# Shaping a nanobody against a PrcB C-terminal domain

An arginine on one of the target's loops lies against a tryptophan of the nanobody and forms a salt bridge with one of its glutamates. The target is a PrcB C-terminal domain-containing protein from Micromonospora, possibly a single domain of it.

Target sequence: MPFRTLLHTTRYAGRRRPRPVGLFSVDSREEWAAEWDQPARRTEGEVRWGQELVLFVALGARPSSGFEVTIDQVDLCDMELRVHARESQPSGAVLDILTRPVHAVVIPHLRGVESITLIQRVVTSRD

Starting nanobody: EVQLVESGGGLVQPGGSLRLSCAASGFTIGHHLMYWVRQAPGKGLEWVSEIESETGETKYPQSVRGRFTISRDNAKNTLYLQMNSLRPEDTAVYYCAKIPRVLIPPGGKAPLRVRGQGTLVTVSS

This is the structural model for those sequences.
């Protein structure tokens, strides 16, 4: 199914505790604003709240540059929403900095969907 | 902790009216898309109304349009469903619902809806 990128960054700064690894769903402006320390909420005006759903995947802390997460497929099958995410890992020279990769996308609000599944895989970005 | 408690169901004759209530706790009802679903005996869940968080815009399927009205009272953190001109086919357990903020680990699966225990509406002569 079609989706569009809302936010794609390695600098996620969330306040949730414990810090999650995985997929989240967000259906409100206030909940989206509360997810972030910073103006990633400046994307909140780009969402038709009540008509659209935000999905985001967070890897958590990574020890260097070169890590990235990408939602590359969203499927609806038998009232199950399947979210496919790819973690790219570095294979070469990196900066030794703490990163927190995230990818947030927007989908239509789905009234017939009863469950959601995260399918995550790891790839090496150089090959 | 998110909790939803439905009430106001009962026995009513065809053509009658009921108002359902949904008391919410653990979140602010006006900040979320809220909706009512129902389950008739032996049937699956059917969506019957929704109210948007930002605009307050309401939507209904054709089966209930003109008869059902969803509303909310943000001060009481309560969602309502006014049901008028009730018919025997409206007999069901009624649930209010929202999409939770769901944390799903890699390879994990979670429900995409949270709802209360429901309230029974019986429409019979």
């Amino acid at each position: 199914m079609p989706f569009r990128t809302l936010l794609h960054t390695t600098r996620y700064a969330g306040r949730r505790r414990p810090r999650p690894v995985g997929l989240f769903s967000v259906d409100s402006r206030e909940e989206w604003a509360a997810e972030w320390d910073q103006p990633a909420r400046r994307t909140e005006g780009e969402v038709r709240w009540g008509q659209e759903l935000v999905l985001f995947v967070a890897l958590g802390a990574r020890p260097s540059s070169g890590f990235e997460v990408t939602i590359d497929q969203v499927d609806l099958c038998d009232m199950e929403l399947r979210v496919h995410a790819r973690e790219s890992q570095p294979s070469g020279a990196v900066l030794d900095i703490l990163t927190r990769p995230v990818h947030a996308v927007v989908i239509p609000h789905l009234r017939g969907v009863e469950s959601i599944t995260l399918i995550q895989r790891v790839v090496t970005s150089r090959d | 902790e998110v909790q939803l408690v439905e009430s106001g169901g009962g026995l009513v004759q065809p053509g009658g009216s009921l108002r359902l209530s949904c008391a919410a706790s653990g979140f602010t009802i006006g900040h979320h898309l809220m909706y009512w679903v129902r389950q008739a005996p032996g049937k699956g869940l059917e969506w019957v109304s929704e109210i948007e968080s930002e605009t307050g815009e309401t939507k209904y399927p054709q089966s209930v349009r003109g008869r059902f009205t969803i509303s909310r009272d943000n001060a009481k953190n309560t969602l309502y469903l006014q049901m008028n001109s009730l018919r025997p086919e409206d007999t069901a357990v009624y649930y209010c619902a929202k999409i939770p903020r769901v944390l799903i680990p890699p390879g994990g699966k979670a429900p995409l809806r949270v709802r209360g225990q429901g309230t029974l509406v019986t429409v019979s002569s």

All structures and binding effects here come from computation, with none measured. Residues are numbered sequentially along each chain, not by an antibody scheme. Each candidate is made from, and compared with, the best design so far, called the template.

## CDR3 and the neighboring loops

What happens when the binder's Ile104 changes to Val? The replacement is predicted to strengthen binding and enters the template. This CDR3 residue keeps its packing and backbone hydrogen bond with target Leu23, while trading contact with Ile116 for Thr117 and Leu118. Both side chains are branched in a way that suits strands, but the smaller one may fit better here.

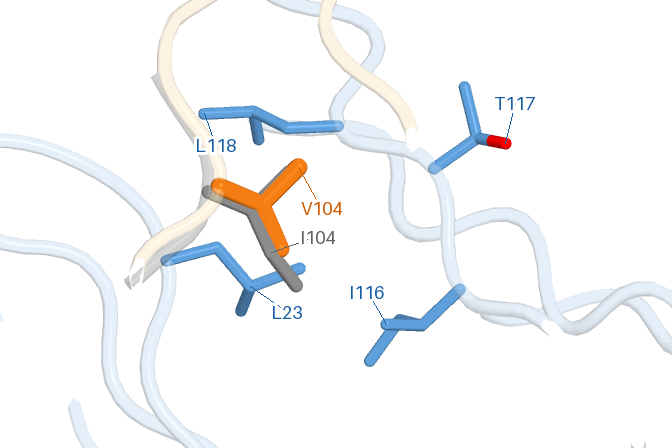
Ile104 to Val, with the old side chain gray, the new one orange, and target Leu23, Ile116, Thr117 and Leu118 blue. In every panel, a dashed line is a polar contact in that particular model; the text counts only contacts that most of the models share.

How does the binder fare with Glu50 to Tyr and Ile99 to Gln? Predicted binding is far weaker. In the template, Glu50 pairs with target Arg111, the loop arginine, and Ile99 rests against target Asp27, Leu53 and His109. Losing a salt bridge and making a hydrophobic contact polar could both hurt, but the candidate cannot be placed reliably on the target, so its contacts are unknown.

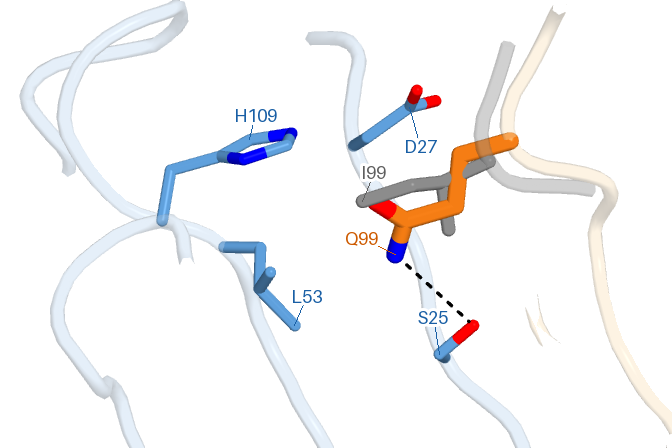
Ile99 to Gln, beside target Ser25, Asp27, Leu53 and His109.

What about Ser53 to Pro with Leu103 to His? Together they are predicted to strengthen binding, and both carry forward. Ser53 has no lasting partner, whereas proline lies against target Trp49 and Gly50. His103 preserves leucine's contact with target Phe24 and adds a hydrogen bond to the Val21 backbone. Binder Val102 also gains packing, although a few contacts elsewhere disappear. Either replacement could account for the gain.

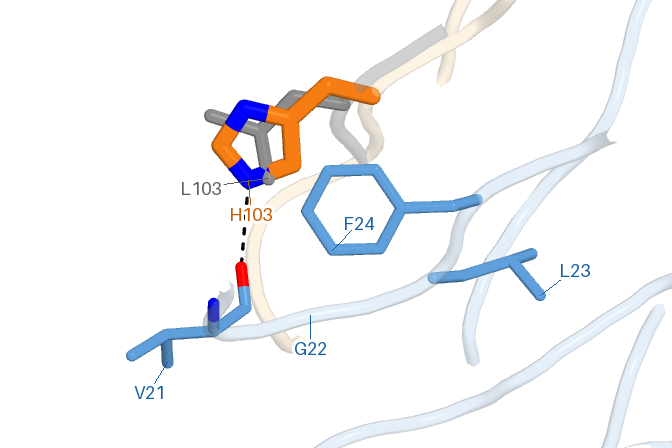
Leu103 to His, beside target Val21, Gly22, Leu23 and Phe24.

What does His31 to Glu do in CDR1? It is predicted to weaken binding. Both side chains touch target Glu30, but glutamate brings a second negative charge close to it, so repulsion is the likely cause. The binder's neighboring His32 also loses its hydrogen bond to target Glu31.

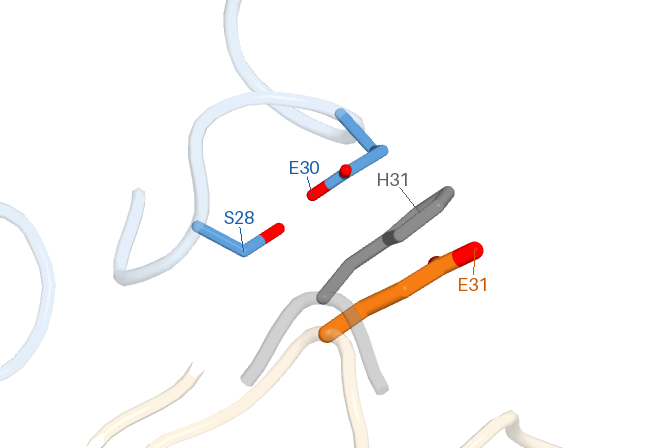
His31 to Glu, near target Ser28 and Glu30.

## CDR3 along the target's strands

What follows from His103 to Tyr with Pro106 to Ala? Predicted binding is essentially unchanged, and the template stays as it is. Like histidine, tyrosine offers a ring to target Phe24 and a hydrogen bond to the Val21 backbone, while alanine maintains proline's contact with target Gln120. The new residues appear to do the same jobs as the old.

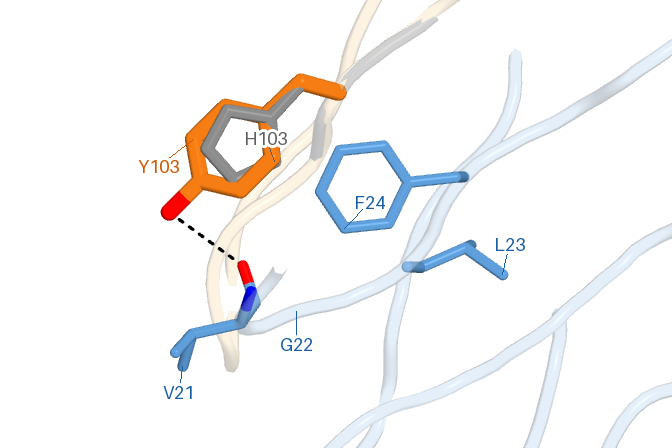
His103 to Tyr, with target Val21, Gly22, Leu23 and Phe24.

How do Val104 to Leu and Gly107 to Glu compare with the template? The pair is predicted to weaken binding. Both positions keep their backbone hydrogen bonds, and Glu107 adds a bond to the backbone of target Gln120. Leu104, however, touches target Ile116 and Thr117 in place of Leu118, a contact that isoleucine also lacks. This fits a preference for valine, though losing a flexible glycine may matter too.

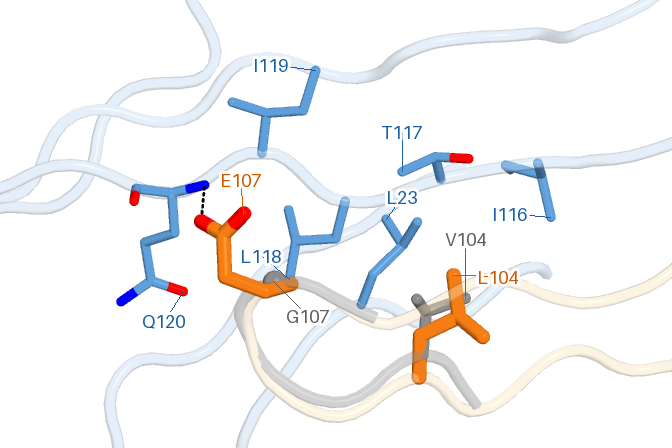
Val104 to Leu and Gly107 to Glu, with target Leu23 and the stretch from Ile116 to Gln120.

What is the effect of Arg101 to Gly with Leu112 to Phe? Binding is predicted to strengthen, making this candidate the template. Arg101 sits near the likewise positive target Arg16, while glycine has no charge and only grazes Ser25. Phe112 retains leucine's backbone bond to target Glu114 and its packing against Val113, Ser115 and Ile116, and also reaches Ser25. Less repulsion, fuller hydrophobic packing or both may be responsible.

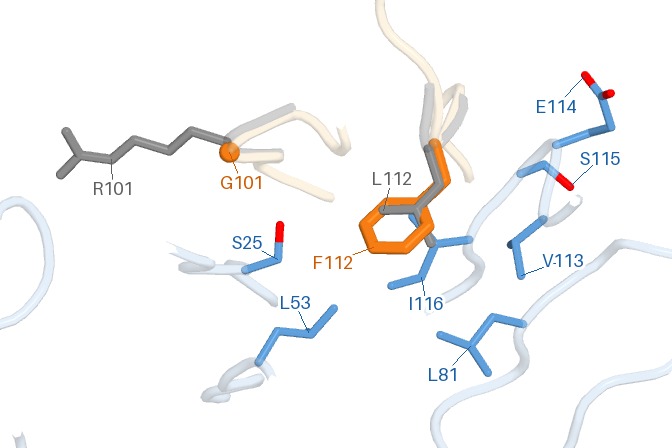
Leu112 to Phe and Arg101 to Gly, with target Ser25, Leu53, Leu81 and Val113 through Ile116.

What if His103 changes to Trp? Weaker binding is predicted. The larger ring contacts target Pro20 as well as Phe24, but the hydrogen bond to the Val21 backbone is gone. Histidine and tyrosine both make that bond and leucine does not, which suggests that it is worth more than extra ring surface.

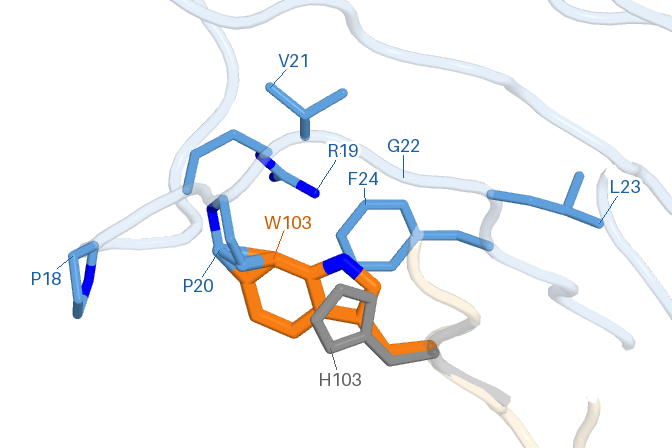
His103 to Trp, alongside target Pro18 through Phe24.

How does a candidate with Ile99 to Leu and Val104 to Pro behave? It is predicted to bind much more weakly. Position 99 shifts from target His109 to Asp27, and position 104 no longer holds Leu23 or Leu118. Proline lacks the amide hydrogen used in strand pairing, which may explain the missing backbone bond to Leu23. Binder Pro100 and Val102 also lose their bonds to target Ser25, a wider disturbance to which either replacement could contribute.

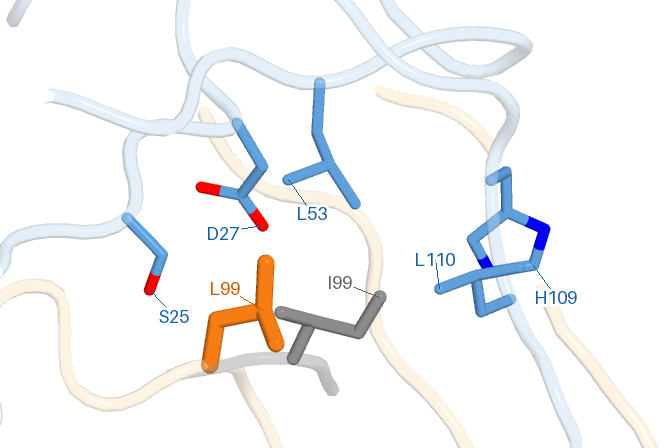
Ile99 to Leu, among target Ser25, Asp27, Leu53, His109 and Leu110.

## The target loops around Gly50 and Val113

What comes of Glu52 to Asn with Pro53 to Ser? These replacements are predicted to weaken binding greatly. Glu52 only brushes target Gln51, while asparagine bonds to the Trp49 backbone and touches Gly50. Serine, though, gives up proline's packing against those same two residues. That agrees with the earlier gain when proline enters, although neither candidate tests position 53 alone.

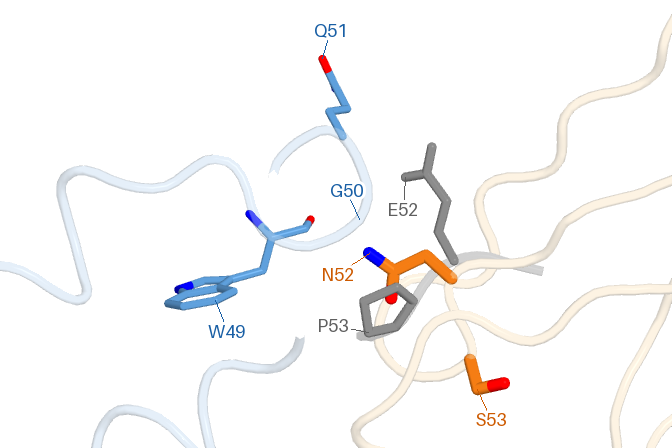
Glu52 to Asn and Pro53 to Ser, by target Trp49, Gly50 and Gln51.

And Glu52 to Arg with Phe112 to Asn? Predicted binding falls sharply. Arg52 gains a hydrogen bond to the backbone of target Gly50. Asn112 keeps the backbone bond to target Glu114 but no longer reaches Ser25, and binder Gly107 loses its bond to target Leu118. A small polar side chain probably suits Val113 and Ile116 poorly, though the replacement at 52 may share the blame.

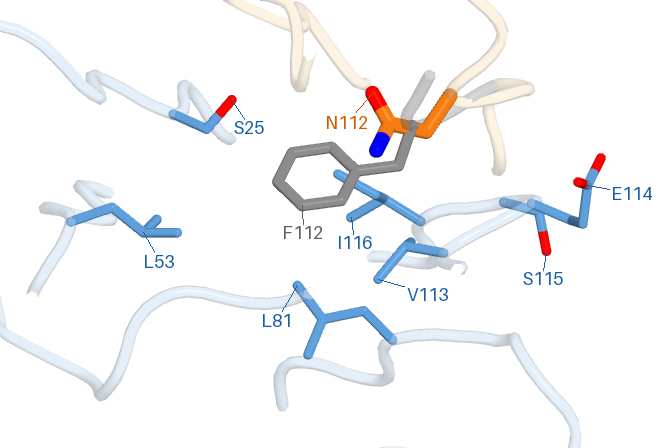
Phe112 to Asn, with target Ser25, Leu53, Leu81 and Val113 through Ile116.

What does Leu33 to Arg do? It is predicted to weaken binding by a wide margin. Leucine sits against target Gly50 and His109, while arginine keeps the His109 contact and bonds to the Gly50 backbone. The long, charged side chain may unsettle its neighbors: binder His31 and His32 lose hydrogen bonds, and binder Glu54 loses its salt bridge to target Arg29.

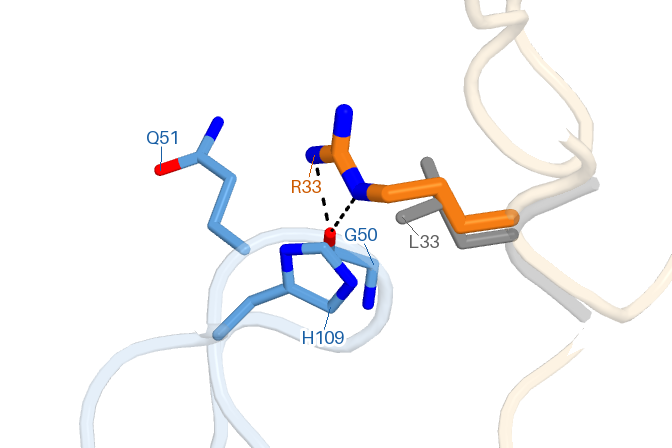
Leu33 to Arg, near target Gly50, Gln51 and His109.

## The flanks and turn of CDR3

What happens with Pro100 to Ala? Stronger binding is predicted, and alanine joins the template. The backbone hydrogen bond to target Ser25 remains and binder Pro106 loses touch with target Val21, so the contacts do not explain the gain. Removing proline's ring may let the loop settle with less strain.

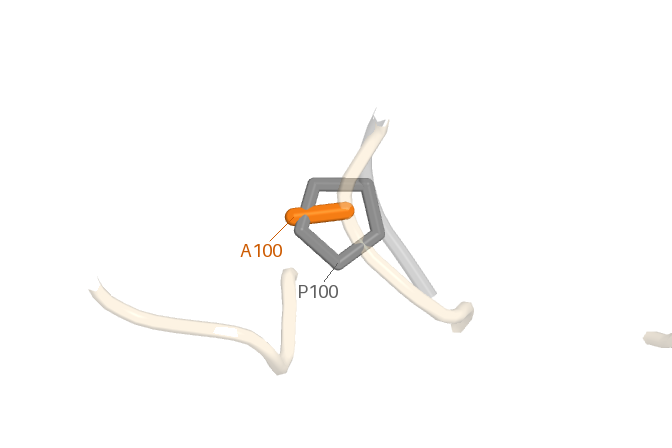
Pro100 to Ala in the binder.

How do Gly107 to Ala and Pro111 to Gly affect the interface? They are predicted to weaken binding. Ala107 loses glycine's backbone bond to target Leu118 and scarcely meets it, while position 111 only skims target Glu114 and Ser115 in either form. The turn may prefer glycine at 107, or the loop may become too loose without Pro111.

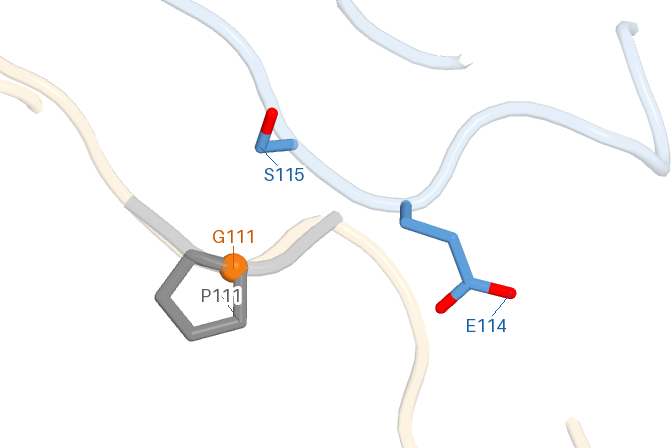
Pro111 to Gly, beside target Glu114 and Ser115.

What about Phe112 to Lys? A large loss of binding strength is predicted. Lysine keeps the backbone bond to target Glu114 and adds a hydrogen bond to Ser25, but gives up the ring's contacts in this template with Leu53 and Ile116. Because this replacement comes alone, it points more directly to a need for hydrophobic bulk here.

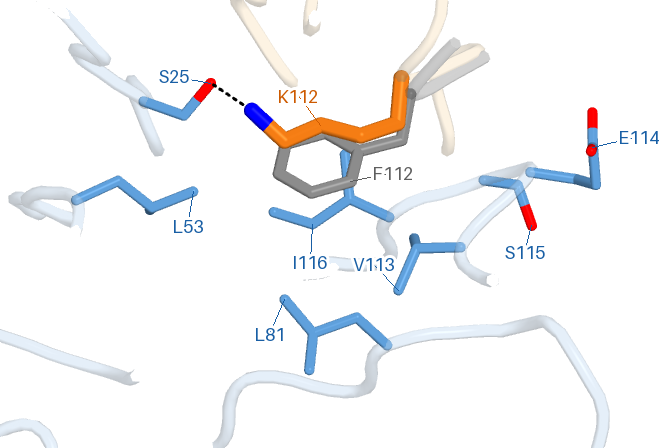
Phe112 to Lys, with target Ser25, Leu53, Leu81 and Val113 through Ile116.

## The whole interface

The best design overall combines Ser53 to Pro, Pro100 to Ala, Arg101 to Gly, Leu103 to His, Ile104 to Val and Leu112 to Phe. It is predicted to bind far more strongly than the starting nanobody.

Final sequence: EVQLVESGGGLVQPGGSLRLSCAASGFTIGHHLMYWVRQAPGKGLEWVSEIEPETGETKYPQSVRGRFTISRDNAKNTLYLQMNSLRPEDTAVYYCAKIAGVHVPPGGKAPFRVRGQGTLVTVSS

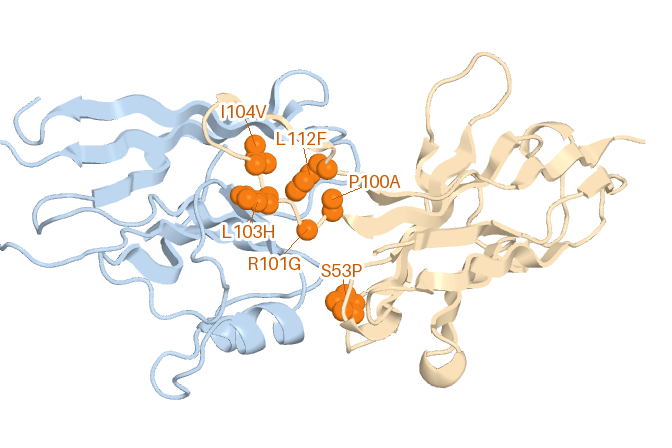
The final complex, with the target pale blue, the binder pale orange and side chains that differ from the start as orange spheres.

The predictions favor a CDR3 that pairs its backbone with the target's, using binder positions 102 and 104 against Ser25 and Leu23, and 107, 108, 110 and 112 against Leu118, Ile116 and Glu114. They favor a compact valine at 104, a ring that can hydrogen bond to target Val21 at 103, a large hydrophobic side chain at 112, alanine over proline at 100, and leucine over arginine at 33. Support for binder Glu50, Pro53, Ile99, Gly101 and Gly107 is less direct, since it comes from paired replacements.

The predictions argue against like charges near target Glu30 and probably Arg16, polar side chains at 112, and proline where the backbone must donate a hydrogen bond. On this surface, a new hydrogen bond is not expected to make up for lost hydrophobic packing or broken backbone pairing.